# A nanobody against a DUF6985 protein

Our target was a DUF6985 domain-containing protein from Gemmatimonadaceae, possibly just one domain of it. The site combined a helical face, from Leu72 to Glu86, with strand residues including Leu139 and Leu148 through Gly153, bordered by loops carrying Glu88 and His137.

Target sequence: MGLFGPDPYTDAHFGVFTRRRGVWIARTALPGLGTVELCVAGDRKAPNQPSLALAHEAALQYRALREEIGRLLFEHLEPYADAVREGELEADAFNPAALRGPDDVWSHVEVLAVHVDTARQSFPIEVQVQVAWDEEHTLGLRIRDGRLVELCGSVLPPSA

Starting nanobody: EVQLLESGGGLVQPGGSLRLSCAASGRPISSYSVGWFRQAPGKGREFVATIDRYFGNTYYGDSVKGRFTISRDNSKNTAYLQMNSLRAEDTAVYYCAATRFPGGDRSDPSEYRYWGQGTQVTVSS

Predicted starting complex, target first:
């Protein structure tokens, strides 16, 4: 595959990006997010420079929103917890009704990927997470200008 | 729990407009994400529009984008679908739908637990 595909792109901070499915992907540790897939928009030669520059800010913007994200994720959880209390859902290994507030969600959230694309003006940054109360879907925390603008309940590949 | 009742359907000429209403009872509509779907004879349910409960963001199917507008008035416990520039292809039964669960693809009708009975929209010259 590498013999005829686009050459890797090396970033001094994030390491080696390879191109897959129309984006540049590096497996890298981001402060406060752990090791994630960092996905940056670009052409076949390189990540585009505005998106790569924004990628350097993505972890900081995400961390600055921690309190708001925690409240939003707890709000996202609450209908599942209510359904367990009402007998509509069965609690398995994880019981959403046992969580008492926004601070309790974080041990049940895993960051999988960070997508950055400055051409996507509505949400240039998307942090993709798995949550214990909805194992069937990957959620998208969508960020523009340091503000949370959307929680997507099931992320989809970008449209061309 | 929540009951949904659509109204406002009818016969309209191409290029005309209609406004559908989805009146909720039993529970506040603000506790749900609300969607509109439509079904033409011999076809499956097609996603039309949705408004999310968290940010009020709106999303539209490609065939109606730019022509239809979803909105909600929590004080009247009602969601609306404004349909402009109607075409023959818009002829269908229109359904209001709601879900308490925020996960999943908003365009997927299986994500919605509560459904109205539907209201017929016919676009004919």
């Amino acid at each position: 595959m590498g013999l005829f595909g686009p050459d890797p792109y090396t970033d001094a901070h994030f390491g080696v990006f390879t191109r897959r499915r129309g984006v540049w992907i590096a497996r890298t540790a981001l402060p406060g997010l752990g090791t994630v897939e960092l996905c940056v928009a670009g052409d076949r030669k390189a990540p585009n420079q505005p998106s790569l520059a924004l990628a350097h800010e993505a972890a900081l913007q995400y961390r600055a929103l921690r309190e708001e994200i925690g409240r939003l994720l707890f709000e996202h959880l609450e209908p599942y917890a209510d359904a367990v209390r009402e007998g509509e859902l069965e609690a398995d290994a994880f019981n959403p009704a046992a969580l008492r507030g926004p601070d309790d969600v974080w041990s049940h959230v895993e960051v999988l990927a960070v997508h950055v694309d400055t051409a996507r003006q509505s949400f240039p940054i998307e942090v993709q997470v798995q949550v214990a109360w909805d194992e069937e879907h990957t959620l998208g925390l969508r960020i523009r200008d340091g503000r949370l603008v959307e929680l997507c309940g099931s992320v989809l590949p970008p449209s061309a | 729990e929540v009951q949904l009742l659509e109204s406002g359907g009818g016969l309209v000429q191409p290029g005309g407009s209609l406004r559908l209403s989805c009146a909720a009872s039993g529970r506040p509509i603000s506790s749900y994400s609300v969607g509109w779907f439509r079904q033409a004879p011999g076809k499956g349910r097609e996603f039309v529009a949705t408004i999310d409960r968290y940010f009020g963001n709106t999303y539209y199917g490609d065939s109606v984008k730019g022509r239809f507008t979803i909105s909600r008035d929590n004080s009247k416990n009602t969601a609306y679908l404004q349909m402009n520039s109607l075409r023959a292809e818009d002829t269908a039964v229109y359904y209001c739908a709601a879900t308490r669960f925020p996960g999943g693809d908003r365009s997927d009708p299986s994500e919605y637990r509560y459904w109205g009975q539907g209201t017929q929209v016919t676009v004919s010259s």

All structures and outcomes here came from a prediction model, not measurement, and real binding may differ. Residues are numbered sequentially along each chain, without an antibody scheme. Each mutant carried one swap and was compared with the best design so far, which I'll call the reference.

## CDR3 against the target

We began with G103K in the nanobody's third binding loop, CDR3, where Gly103 only grazed the target's His76, Tyr80, Asp134, His137 and Gly153. Our model estimated that the swap greatly diminished binding. It found no reliable pose, perhaps because a long side chain had no room there.

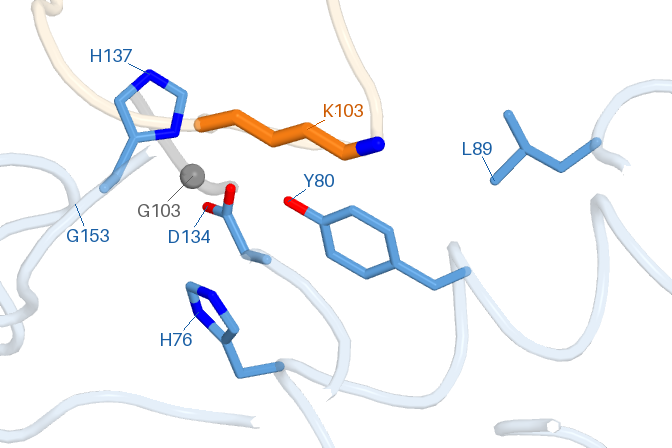
G103K laid onto the earlier design's pose near target His76, Tyr80 and His137, with the old side chain gray, the new one orange and target residues blue. In every panel, a dashed line is a polar contact in that particular model; the text goes by what most predictions agree on, which may be fewer bonds.

G103R put arginine at the same lightly touching position. Relative to the reference, the predicted interaction was far weaker, again without a trustworthy pose. The nearby target Asp134 evidently did not compensate for the bulk, though the loop may also have needed glycine's backbone flexibility.

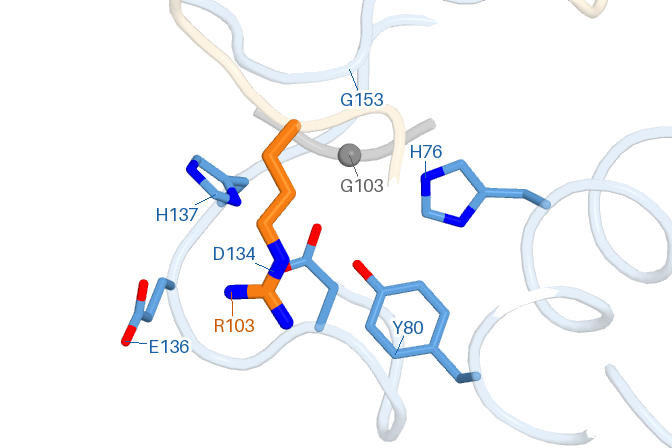
G103R with target His76, Tyr80, Asp134 and His137.

R100F replaced a CDR3 arginine that formed salt bridges with target Glu86 and Glu88. In the prediction, it seemed to help binding, and it became the reference. The pose shifted: Phe100 lay against target Pro79 and Tyr80, while the nanobody's Arg27 picked up Glu86 and its Glu1 came up against Glu88, despite their like charges. The swap plausibly added nonpolar packing while another arginine took over part of the charge pairing.

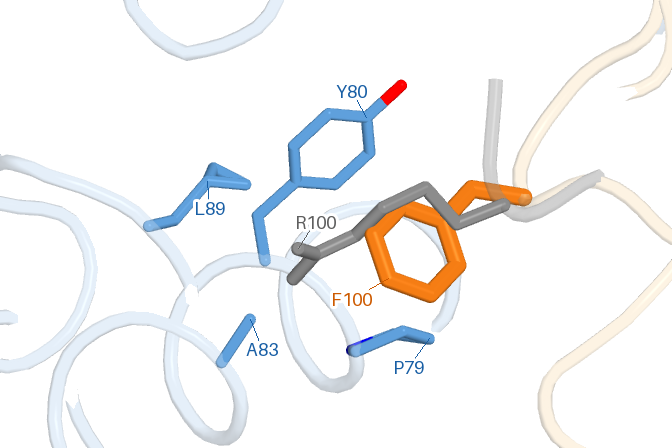
R100F, with the old binder laid onto the new pose, beside target Pro79, Tyr80 and Ala83.

## CDR2 and the adjoining surface

Y54F removed the hydroxyl from a CDR2 tyrosine that touched target Leu72, Glu75, His76 and Leu151 and hydrogen-bonded to His76. The model estimated a large boost in binding, so we carried this swap forward alongside R100F. Phe54 kept the same packing partners. Elsewhere, the nanobody's Glu111 gained a hydrogen bond to target His137, and its Arg113 a salt bridge to Glu88. I infer that this leucine-lined patch preferred a plain ring, since burying a hydroxyl can cost more than its hydrogen bond repays.

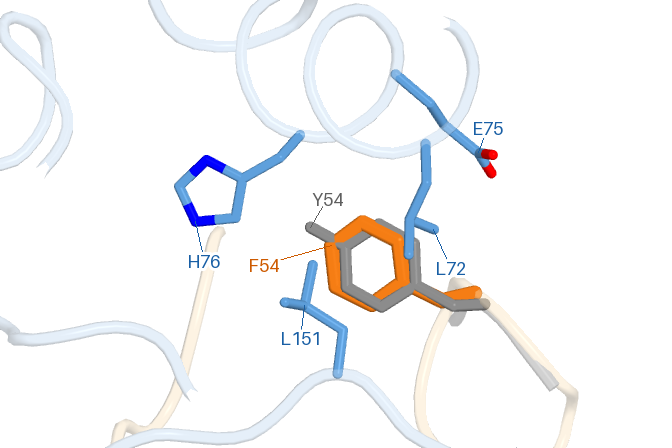
Y54F among target Leu72, Glu75, His76 and Leu151.

F101Y added a hydroxyl in CDR3, where Phe101 now nestled among target His76, His137, Leu139, Leu151, Cys152 and Gly153. The modelled interaction came out far weaker than the reference's. Tyr101 hydrogen-bonded to the Leu151 backbone but left His137, Leu139 and Cys152, and the nanobody's Arg53 lost its bond to the target's His76 backbone. The longer side chain probably could not sit in the same place.

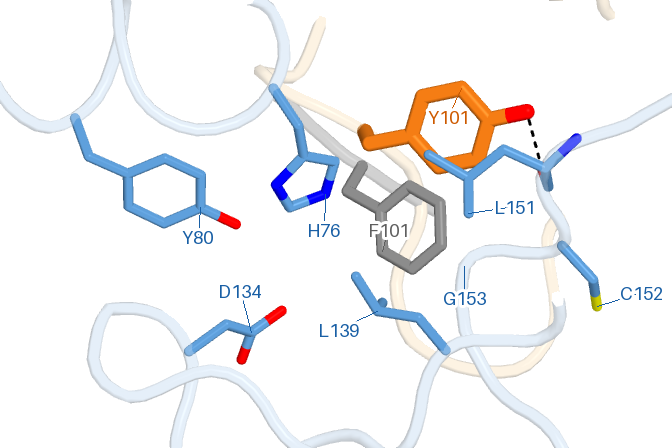
F101Y with target His76, Leu139, Leu151 and Gly153.

F55V shrank a CDR2 ring that rested on target Leu72, Leu148, Val149 and Glu150. Computationally, this seemed to hurt binding badly. No dependable pose emerged, and valine was likely too short to cover that patch.

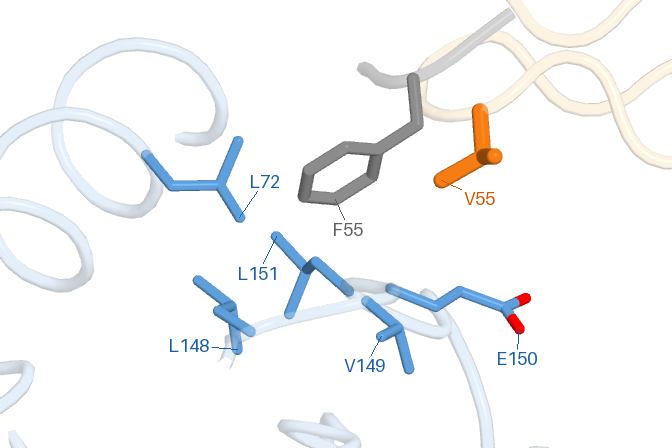
F55V beside target Leu72, Leu148, Val149 and Glu150.

Y59G removed the CDR2 side chain that hydrogen-bonded to target Glu150. Our model estimated sharply diminished binding and could not place the nanobody with confidence. Losing that bond may have mattered, and glycine could also have loosened the nanobody's own strand.

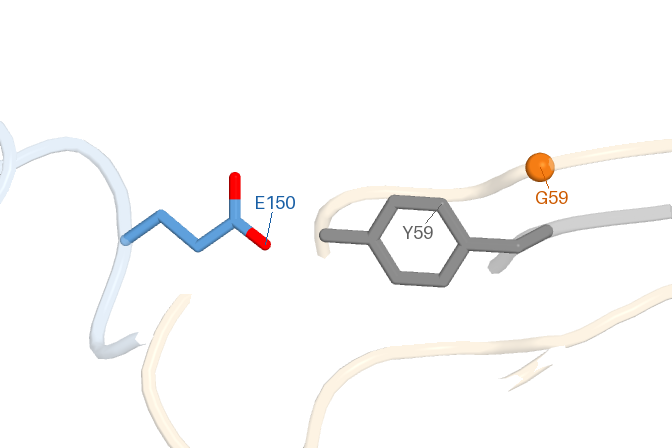
Y59G next to target Glu150.

## The later part of CDR3

Y114H changed a tyrosine that both leaned on target Glu88 and hydrogen-bonded to it. Predicted binding was about the same, so the reference stayed. His114 made no lasting target contact, and the nanobody's Arg113 switched its salt bridge from target Glu88 to Glu136. This edge of the interface apparently tolerated rearrangement.

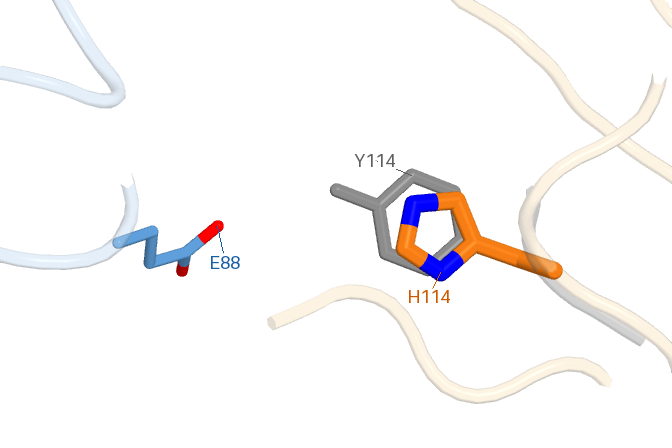
Y114H next to target Glu88.

E111F replaced the glutamate that hydrogen-bonded to target His137. In the model, it seemed to hurt binding considerably. Phe111 found no steady partner, and the nanobody's Ser31, Phe100 and Phe101 lost touch with target Pro79, Ala83 and Leu139, respectively. The polar link may have helped hold CDR3 in position.

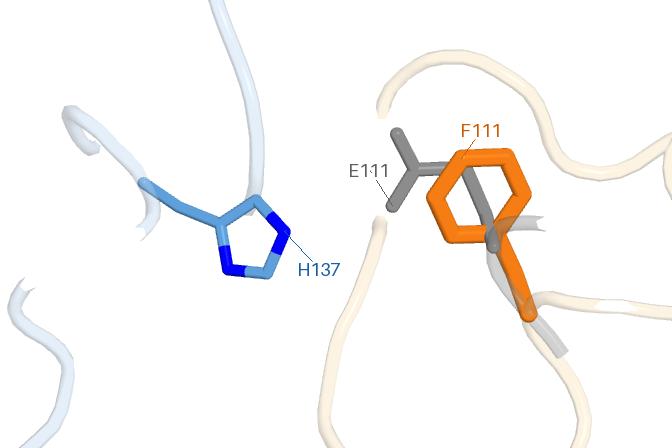
E111F next to target His137.

R106Y exchanged an arginine that formed a salt bridge with target Glu150, while lying close to the like-charged target Arg142. The model estimated a large drop in binding. Tyr106 did not settle on the target, and the backbone hydrogen bond between the nanobody's Gly103 and target Gly153 disappeared. The salt bridge was probably worth more than any relief from repulsion.

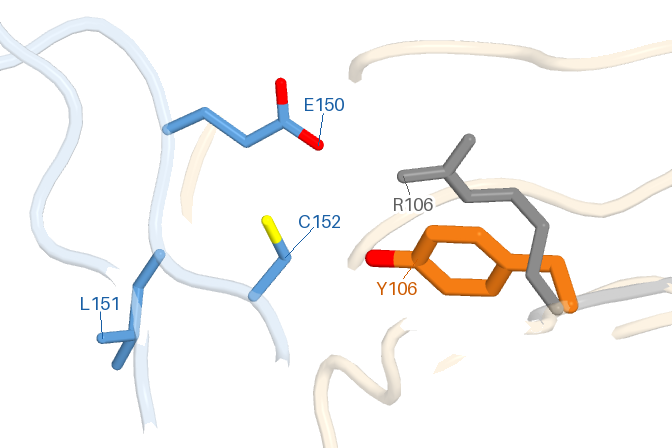
R106Y with target Glu150, Leu151 and Cys152.

## Between the target's helix and strands

F101L put a smaller nonpolar side chain where the ring reached from target His76 to His137 and Leu139. Relative to the reference, the predicted interaction was weaker. Leu101 kept His76, Leu151 and Gly153 but, like tyrosine, gave up His137, Leu139 and Cys152, and the nanobody's Arg53 again lost its bond to His76. Nonpolar character alone apparently did not suffice here.

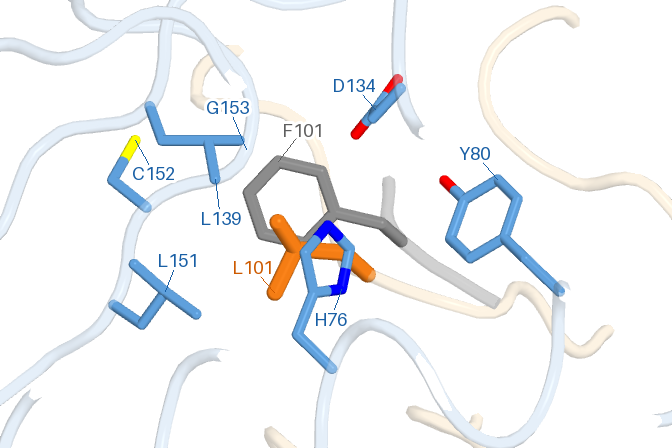
F101L with target His76, Leu139, Leu151 and Gly153.

Y59Q substituted another possible hydrogen-bond donor for the tyrosine bonded to target Glu150. By the prediction, it seemed to hurt binding severely. Gln59 made no persistent contact, and some packing on target Pro79, Ala83 and Leu139 was lost elsewhere. Together with the glycine mutant, this suggested that tyrosine's reach and rigidity were needed to deliver the bond.

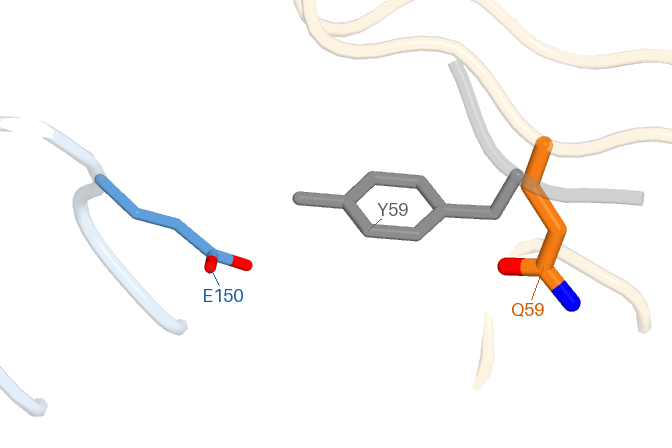
Y59Q next to target Glu150.

F100P replaced the ring that, in the reference, covered target Pro79, Tyr80 and Ala83. Our model estimated greatly diminished binding. Pro100 touched only Pro79, while the nanobody's Ser31 and Arg53 both came off that residue. Proline likely covered too little of the helix and may have constrained the loop.

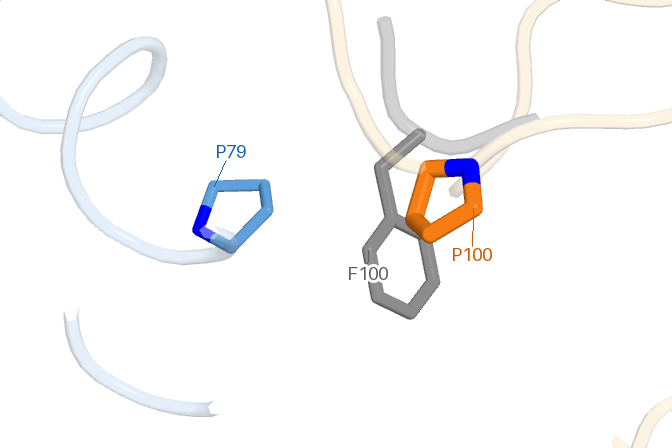
F100P, with the old binder laid onto the new pose, beside target Pro79.

F100L offered the same three target residues a flexible, nonpolar side chain. The computed interaction was far weaker than the reference's. Leucine also reached only Pro79, and the nanobody's Ser31 and Arg53 again lost contacts with the helix. Since leucine lacks proline's backbone restriction, the shared problem was probably the missing broad ring against Tyr80.

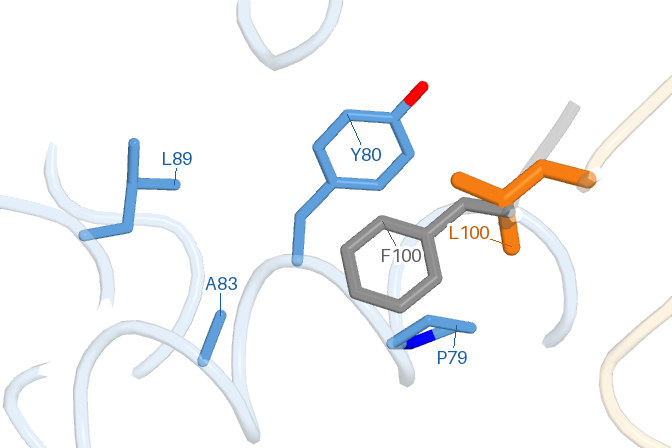
F100L with target Pro79, Tyr80 and Ala83.

## The Leu72 patch and the His76 region

F55I returned to the CDR2 ring on target Leu72 and Leu148 through Glu150. In the model, it seemed to hurt binding heavily. As with valine, there was no convincing pose, so an extra carbon apparently could not stand in for the ring.

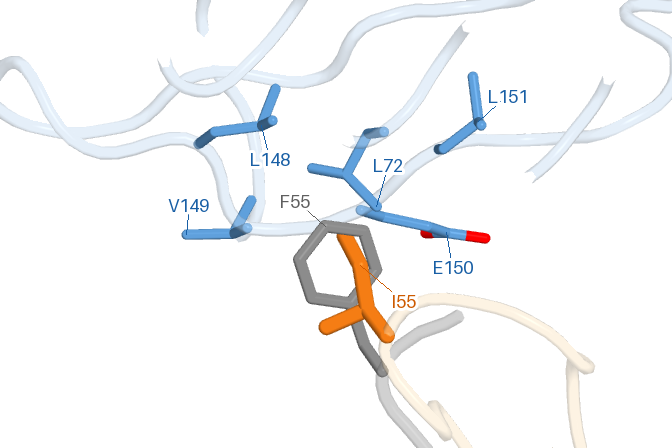
F55I beside target Leu72, Leu148, Val149 and Glu150.

F55L tried isoleucine's isomer against that same patch. The model estimated diminished binding, though less drastically. Leu55 held target Leu72 and Glu150 but no longer reached Leu148 or Val149. Leucine branches farther from the backbone than valine or isoleucine, as phenylalanine does, which may explain why it preserved part of the fit.

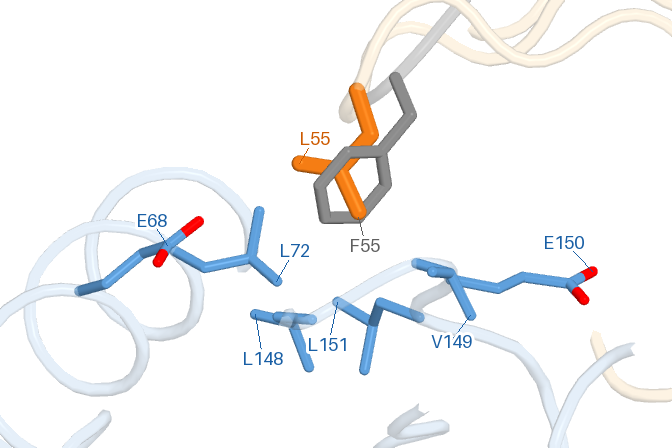
F55L beside target Leu72, Leu148, Val149 and Glu150.

R53I replaced a CDR2 arginine that hydrogen-bonded to the backbone of target Glu75 and His76 and rested on Pro79. The predicted interaction was far weaker than the reference's, and the pose was uncertain. Isoleucine's side chain cannot donate hydrogen bonds, so the swap presumably removed an anchor on the helix.

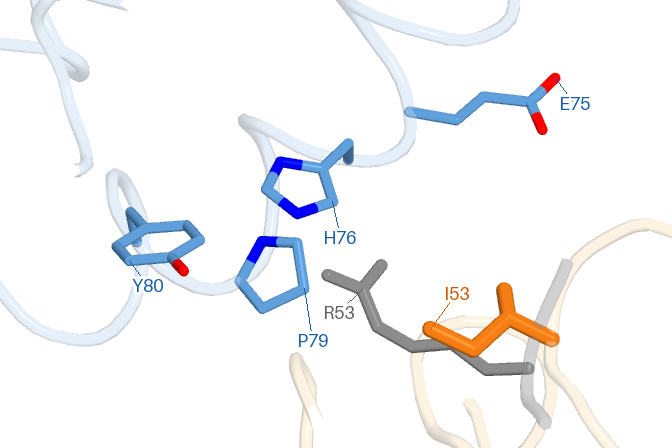
R53I with target Glu75, His76 and Pro79.

F101Q put a polar amide in place of the ring among target His76, His137, Leu139 and Leu151 through Gly153. In the prediction, it seemed to help binding, and it became the reference. Gln101 hydrogen-bonded to His76, made a backbone hydrogen bond with His137, and stayed against His137, Leu139 and Gly153. The nanobody's Gly104 took over from Gly103 in pairing with the Gly153 backbone, while Phe100 left target Ala83. Unlike tyrosine and leucine, glutamine kept hold of His137 and Leu139, and its amide probably suited the polar histidines.

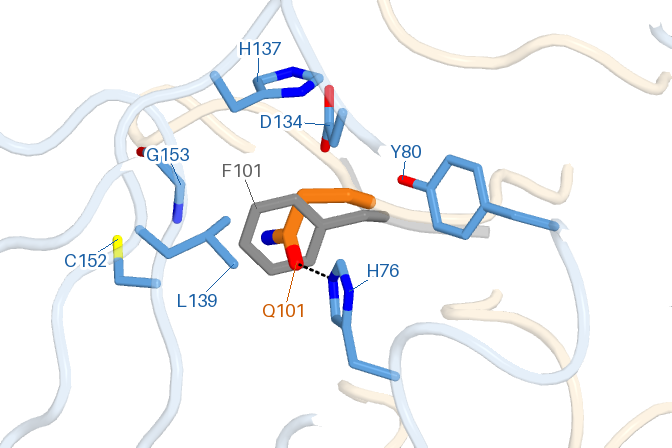
F101Q with target His76, His137, Leu139 and Gly153.

## The whole interface

The best design combined Y54F+R100F+F101Q. Its predicted binding was far better than the starting nanobody's, and the model was confident in the interface.

Final nanobody: EVQLLESGGGLVQPGGSLRLSCAASGRPISSYSVGWFRQAPGKGREFVATIDRFFGNTYYGDSVKGRFTISRDNSKNTAYLQMNSLRAEDTAVYYCAATFQPGGDRSDPSEYRYWGQGTQVTVSS

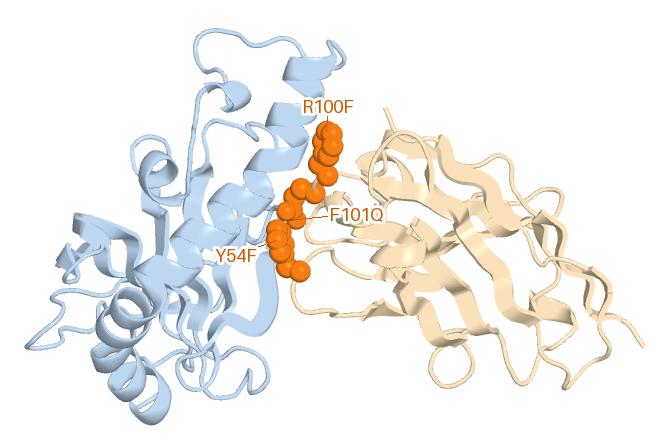
The final complex, with the target pale blue, the nanobody pale orange and the side chains that differ from the start as orange spheres.

So what did this target want? The predictions favored phenylalanine at three nanobody positions: 54 against target Leu72 and Leu151, 55 across Leu72, Leu148 and Val149, and 100 on Pro79 and Tyr80. At 101 they favored glutamine, which hydrogen-bonded to the target's histidines while still packing on Leu139.

Around that core, they favored keeping the nanobody's polar anchors: Arg53 on the target's helix backbone, Tyr59 and Arg106 on Glu150, and Glu111 on His137. Position 114 tolerated histidine. They argued against long, positive side chains in place of Gly103, a hydroxyl on the ring at 54 or 101, smaller aliphatic side chains at 55, 100 or 101, and swaps that broke those anchors.